Mutating a minibinder against a Streptomyces DUF6884 protein

The starting design was a helical minibinder of 77 residues that the model could not place reliably on its target, a DUF6884 domain-containing protein from Streptomyces. All structures and changes in binding described here were computed, not measured.

Target sequence: MSLFDVPAPTRTPRGPVVVIPCSGRKLDRPAEAGKIYTGPLHTHARRTADALTARGGTVLVLSALHGLLPLKKVIEPYDHTWKDPGSITTEELRDQASQMGLIGADVVLLTPGAYTRRALAVWSHAHTPLAHLGIGAQRGRLTALRTRPEEYSPAA

Starting design: GESEESEAAWQAFIEKVMKEYRSDIVKKLSKKGLEKIAKALLKELKAEGLKPSDEKEVPDLVEDVWEEFKEEADEDQ

Folding the sequences together gives this model.
């Protein structure tokens, strides 16, 4: 075994992967995933994700319909909840993460419970700073993380 | 005592605000569904330390609670 086969420093040059929820409220025209969602929790989570990735990293939206969305992916507005038929499956989410090279990524979930449960099936060791908090407390925690992003600063 | 009356007054306030700001949600709900959302909202307001004077925050919180309710209709922990 050589030091260059050590997986973390040489194989994951990116910073953290930060996952944020979609929202039911959306723009009424096609737009990038990073712009189409206008709901309040999404907006709070996005600000924190930007702070956590300011020195590198990736922000993804988790959509019940589309799965993992890069911010620049253009999508149509839609109305879909996890209980609706056609929701993304765990297997499909894993495939998406694999194709993005993110299975072993350092992941932070800034998502409410339904989204967190599904993302944990892909990344069982993801950081879950909003876990067990009600929605109001999640907003407060997002603000705290945003004002002190170095407290979650992986060594990337 | 006084905290129970305060909670009842809070719940009535929340139901009034939901009807005023999110009548679209209220129209879709049964009476029991509205009561569940109002109780969840009260719980969240208390957890954030919000007061009736913070009513501009209430419409956003109603929307977030509604989104959670749609995903977890049978389990409102």
């Amino acid at each position: 075994m050589s030091l260059f086969d050590v997986p973390a420093p040489t194989r994951t040059p990116r910073g953290p992967v930060v996952v944020i929820p979609c929202s039911g409220r959306k723009l009424d025209r096609p737009a990038e995933a990073g712009k189409i969602y206008t709901g309040p929790l999404h907006t709070h989570a996005r600000r924190t994700a930007d702070a956590l990735t300011a020195r590198g990293g990736t922000v993804l939206v988790l959509s019940a319909l589309h799965g993992l969305l890069p911010l620049k992916k253009v999508i149509e507005p839609y109305d879909h909840t996890w209980k609706d038929p056609g929701s993304i499956t765990t297997e499909e989410l894993r495939d998406q993460a694999s194709q993005m090279g993110l299975i072993g990524a350092d992941v932070v979930l800034l998502t409410p419970g339904a989204y967190t449960r599904r993302a944990l099936a892909v990344w069982s060791h993801a950081h879950t700073p909003l876990a067990h908090l009600g929605i109001g407390a999640q907003r407060g925690r997002l603000t705290a993380l945003r004002t002190r992003p170095e407290e979650y600063s992986p060594a990337a | 005592g006084e905290s129970e009356e305060s909670e009842a007054a809070w719940q009535a306030f929340i139901e009034k605000v939901m009807k005023e700001y999110r009548s679209d949600i209220v129209k879709k709900l049964s009476k029991k569904g509205l009561e569940k959302i109002a109780k969840a909202l009260l719980k969240e307001l208390k957890a954030e330390g919000l007061k009736p004077s913070d009513e501009k925050e209430v419409p956003d919180l109603v929307e977030d609670v509604w989104e959670e309710f749609k995903e977890e209709a049978d389990e409102d922990q």

Each trial mutated the current lead, meaning the best design so far. Mutated positions always belong to the binder.

Trial 1 made D64E in helix 4, where the aspartate had no dependable contacts. The mutation was predicted to impair binding. The extra methylene kept the charge and left the placement uncertain, so no contact explained the loss.

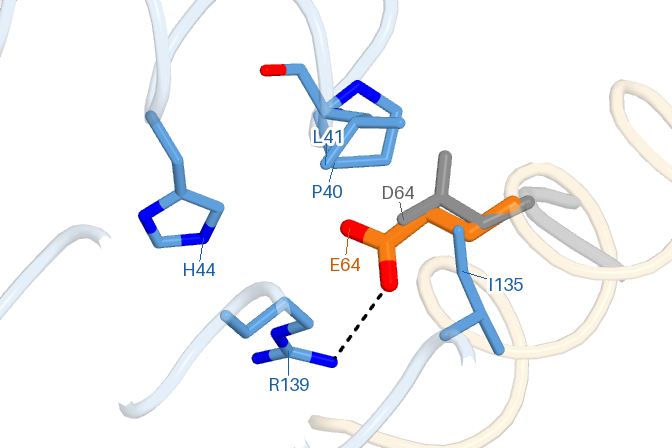
D64E near target P40, L41, I135 and R139, with the old side chain gray, the new one orange and target residues blue. The close-ups each come from a single predicted structure, whose polar contacts are dashed; only those that persist from model to model count as bonds in the text.

Trial 2 combined Y21H/E48Q in helices 1 and 3, at residues with no established partners. The pair came out behind in the prediction. With a smaller ring and one acid neutralized, the binder still had no settled position.

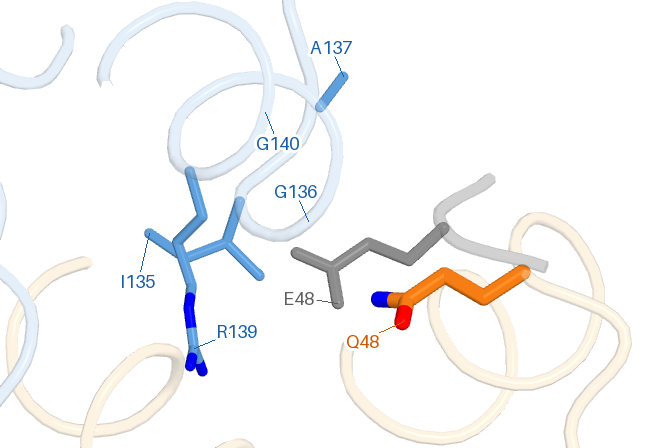
E48Q with target I135, G136 and A137.

Trial 3, E44D/E57Y/E63G/E72A, replaced one glutamate in helix 3 and three in helix 4, none with assignable contacts. This variant was predicted to bind worse. Its placement remained unclear; glycine may have destabilized helix 4, but no single mutation could be blamed.

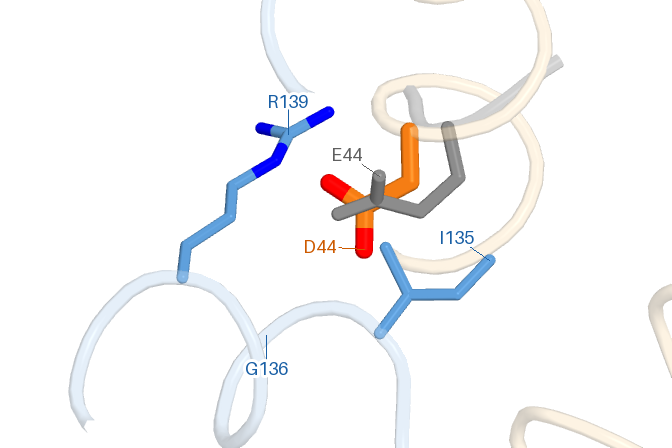
E44D with target I135, G136 and R139, the old binder overlaid on the new pose.

Trial 4 made E63Q/E67L, removing two charges from helix 4 whose partners were likewise unknown. The change was expected to hurt, and the starting design remained the current lead. No trustworthy interface emerged to explain why.

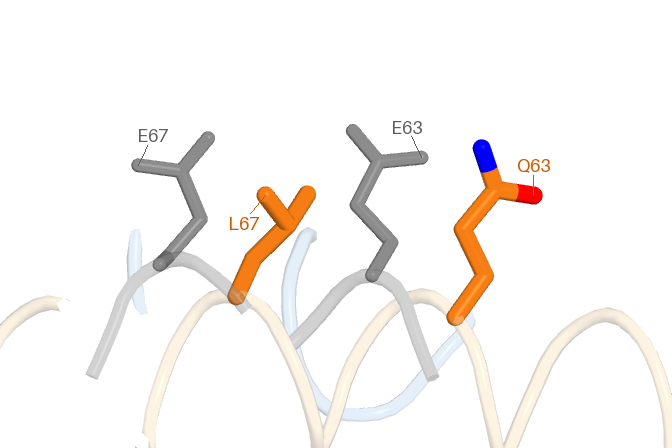
E63Q/E67L, with the old binder overlaid on the new pose and no target residue near enough to draw.

Trial 5 introduced K70L, late in helix 4, where the lysine had no defined contact. It was predicted to improve binding and became the current lead. The binder now had a discernible position, although L70 only grazed target K83. Leucine may have steadied the helix or removed repulsion from that target lysine, since so faint a contact was unlikely to account for the gain.

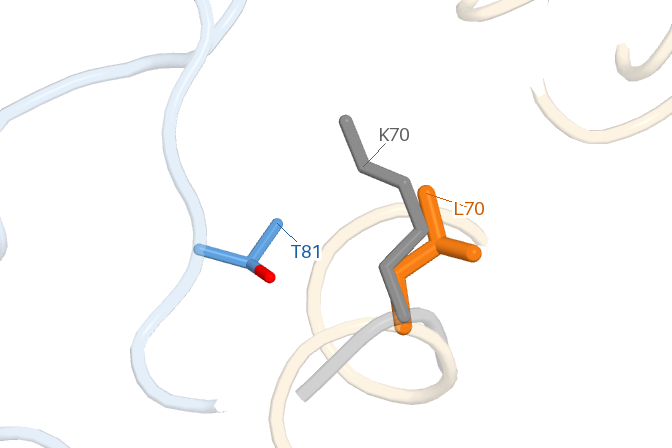
K70L beside target T81.

Trial 6 tested A73G in the loop after helix 4, where alanine brushed target K83. Predicted binding was essentially unchanged, and the mutation was not kept. Glycine brushed the same residue. Elsewhere, binder E44 gained packing on target G134 and hydrogen bonds to the I135 and G136 backbone, while binder Y21 lost contacts with target G24 and R25. These changes may have offset each other.

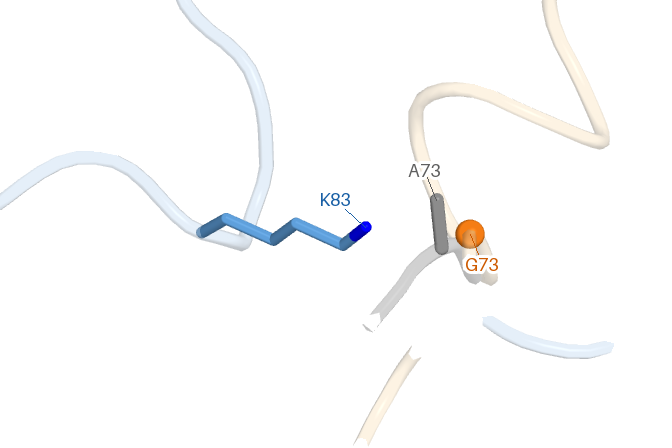
A73G beside target K83.

Trial 7 made E71D in helix 4. The glutamate lay against target T81, W82 and Y115, hydrogen bonding to Y115 and the W82 backbone. The variant came out ahead in the prediction and was carried forward. Aspartate retained only the packing and backbone bond with W82. A shorter acid has less flexibility to lose on binding, which may have outweighed the missing contacts.

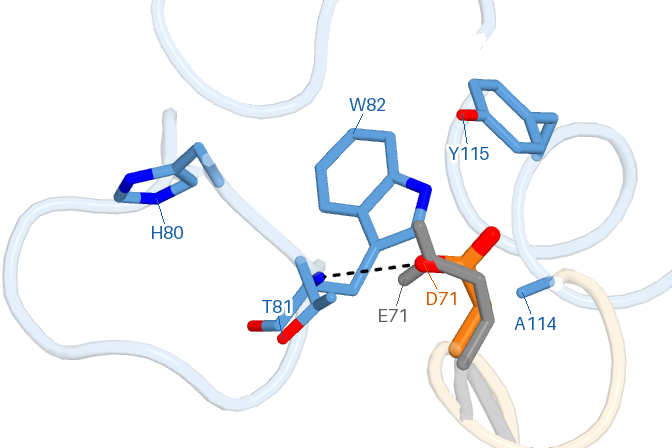
E71D with target T81, W82 and Y115.

Trial 8, E57K, reversed the charge of a helix 4 residue that formed a salt bridge with target R139. By the model, this design was less likely to bind. Lysine made only glancing contact with the arginine, and binder Y21 lost its packing on target R25. Replacing attraction with repulsion was the likely cause.

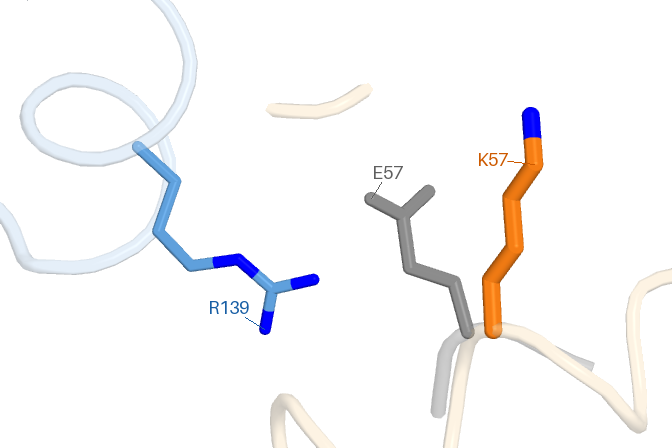
E57K beside target R139.

Trial 9 combined R22S/D60W/D64W/V65F. Loop residue R22 lightly touched target D79 and T81. In helix 4, D60 rested on target P40 and V65 on target I135, while D64 contacted target P40, L41 and I135, bonded to the L41 backbone and paired with R139. The variant was predicted to bind far worse. It could no longer be placed reliably, perhaps because three aromatic rings crowded a close interface while the polar bonds of D64 disappeared.

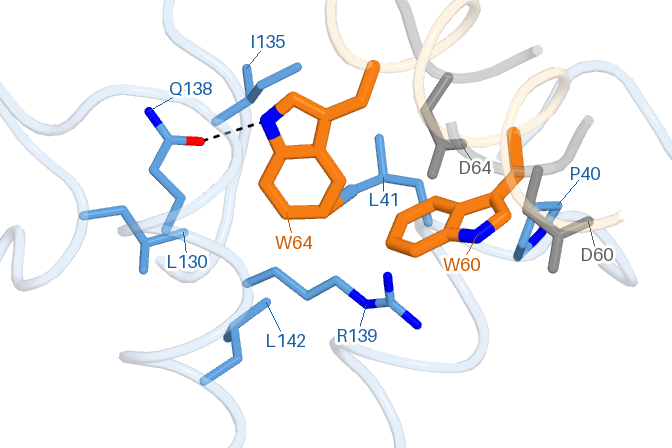
D64W and D60W with target P40, L41, I135 and R139.

Trial 10 made K27R in helix 2, where lysine had no lasting contact with the target. The prediction stayed about level, so the current lead was retained. Arginine found no steady partner either, consistent with a mild exchange away from the interface.

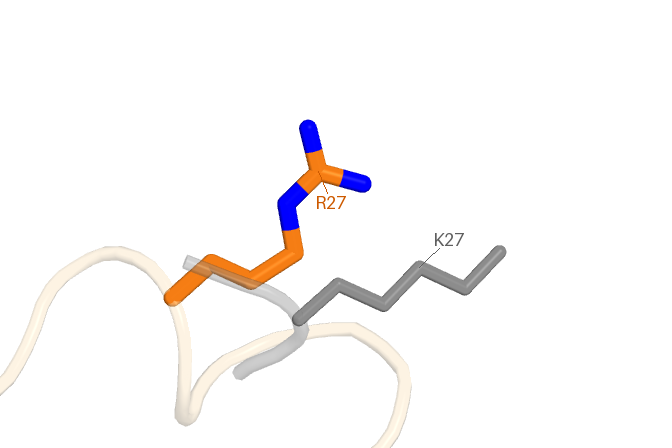
K27R, with no target residue near enough to draw.

Trial 11 shortened another helix 4 acid with E67D. The glutamate sat against target S23 and hydrogen bonded to the G24 backbone. This mutation was expected to hurt. Aspartate kept the bond but lost the packing. Binder E44 and E63 gained packing on target I135 and R25, respectively, but binder Y21 stopped packing on R25 and binder D64 lost its salt bridge to target R139. The shorter reach may have pulled the helix into a poorer fit.

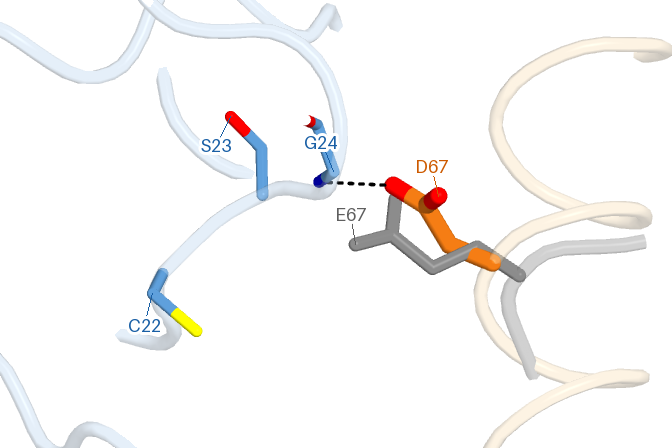
E67D with target C22, S23 and G24.

Trial 12 made Y21F/D60L/E63K/E67N. Y21 lay against target G24 and R25 and bonded to their backbone. D60 and E63 touched target P40, E63 also paired with target R25, and E67 engaged target S23 and G24. The variant fell far behind in the prediction. Its placement became uncertain, plausibly because it removed a hydroxyl and three acids while putting a positive charge beside target R25.

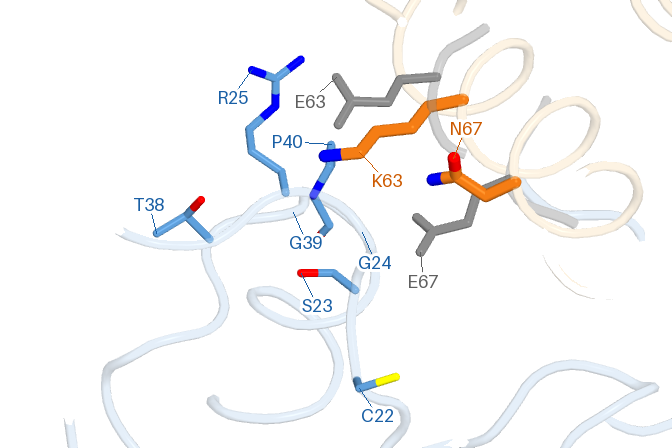
E63K and E67N with target S23, G24, R25 and P40, the variant overlaid on the earlier design's pose.

Trial 13 combined W10F/E44D/P59E/A73G. W10 in helix 1 and P59 in helix 4 had no steady target partners, E44 skimmed target G134 and I135, and A73 skimmed target K83. The set was predicted to bind better and became the current lead. Contacts did not explain this: G73 still grazed K83, and the other three made no lasting contact. Replacing proline may have regularized helix 4, but only A73G had been tried alone, with no clear effect.

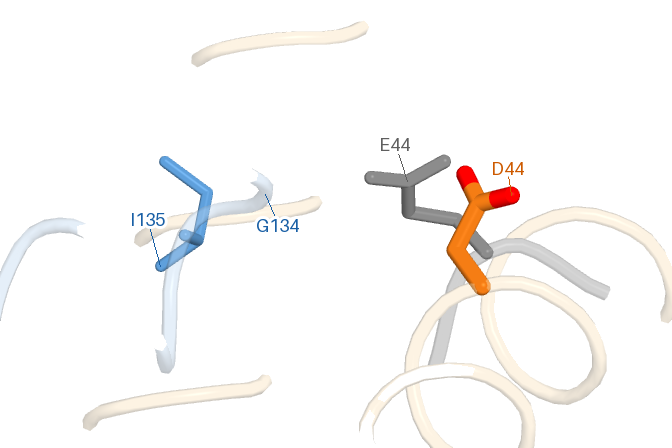
E44D with target G134 and I135.

Trial 14 made F69D/G73D. F69 in helix 4 had no persistent target contact, and G73 just reached target K83. The pair was predicted to impair binding severely. No reliable placement survived. The phenylalanine may have supported the binder's own core, where a charge would be costly, although the two mutations were not separated.

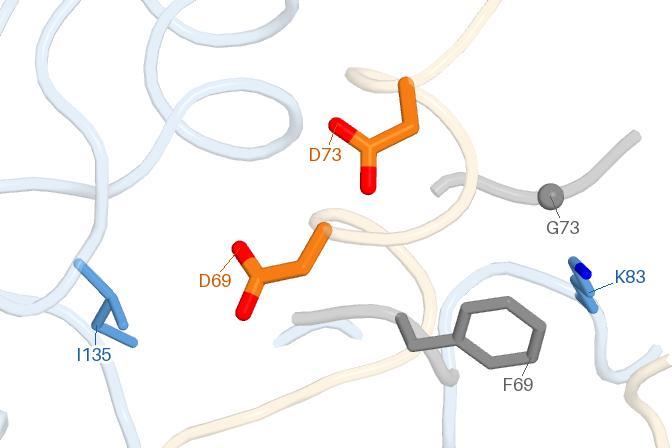
F69D/G73D with target K83 and I135.

Trial 15 tested E4A/K36R/E48T/V65S. E4 in helix 1 and K36 in helix 3 lacked steady target contacts. E48 rested on target G134 and bonded to the backbone of I135, G136 and A137, while V65 pressed against target I135. By the model, the variant was far less likely to bind. T48 touched target G136 and A137 without those bonds, S65 scarcely reached target I135, and A4 and R36 remained unengaged. The binder shifted, gaining contacts through D60, E63 and E67 but losing some through Y21. Giving up both backbone bonding and hydrophobic packing probably loosened its hold around target I135.

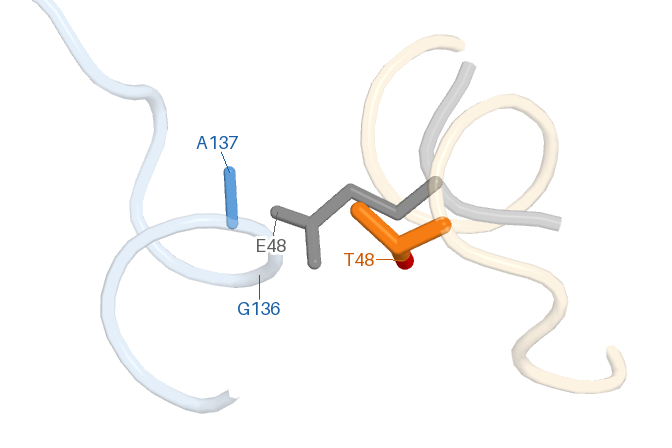
E48T with target G136 and A137, the old binder overlaid on the new pose.

Trial 16 paired K27R/L61I. K27 had no regular target partner, and L61 in helix 4 leaned on target R139. The pair was expected to help and was kept. R27 remained unengaged, whereas I61 met target I135 and G136 as well as R139. Binder D44 gained packing on target G134 and bonds to the I135 and G136 backbone, while binder Y21 lost contacts with target G24 and R25. Because K27R alone had been neutral in an earlier lead, the likelier contributor was isoleucine, whose branch near the backbone may have fitted this surface better.

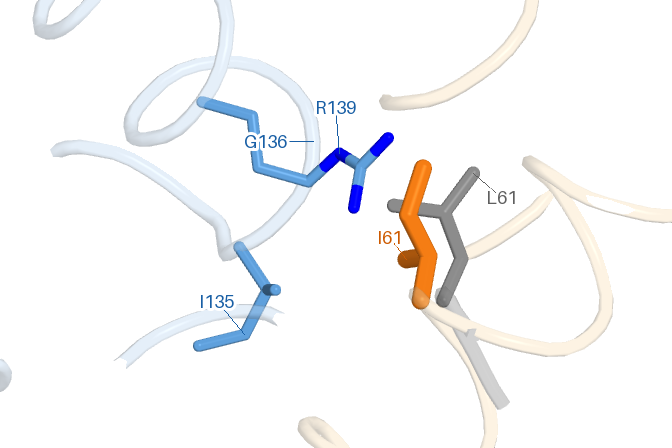
L61I with target I135, G136 and R139.

That design, carrying W10F/K27R/E44D/P59E/L61I/K70L/E71D/A73G, was the best overall. It was predicted to bind far better than the start, with a confidently modelled interface.

Final design: GESEESEAAFQAFIEKVMKEYRSDIVRKLSKKGLEKIAKALLKDLKAEGLKPSDEKEVEDIVEDVWEEFLDEGDEDQ

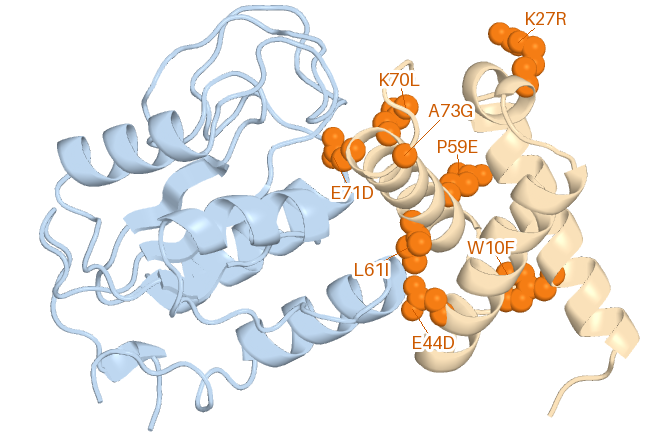
The final complex, with the target pale blue, the binder pale orange and side chains that differ from the start as orange spheres.

For this target, the predictions favored an acidic helix 4 with a few compact hydrophobic residues. Binder I61 and V65 covered target I135, L70 met target T81, and D60 met target P40. Several acids bonded to the target's backbone: D64 at L41, E67 at G24, D71 at W82 and E72 at A114. Binder E63 and E72 formed salt bridges with target R25 and R117, respectively. From helix 3, D44 bonded to the backbone of target I135 through A137, with binder E48 packed alongside.

The preferred acid length depended on position, with glutamate favored at 67 and aspartate at 71. The predictions disfavored lysine at 57, near target R139. On the weaker evidence of combined mutations, they also argued against lysine at 63, aromatic bulk at 60, 64 and 65, small polar residues at 48 and 65, and a charge in place of F69.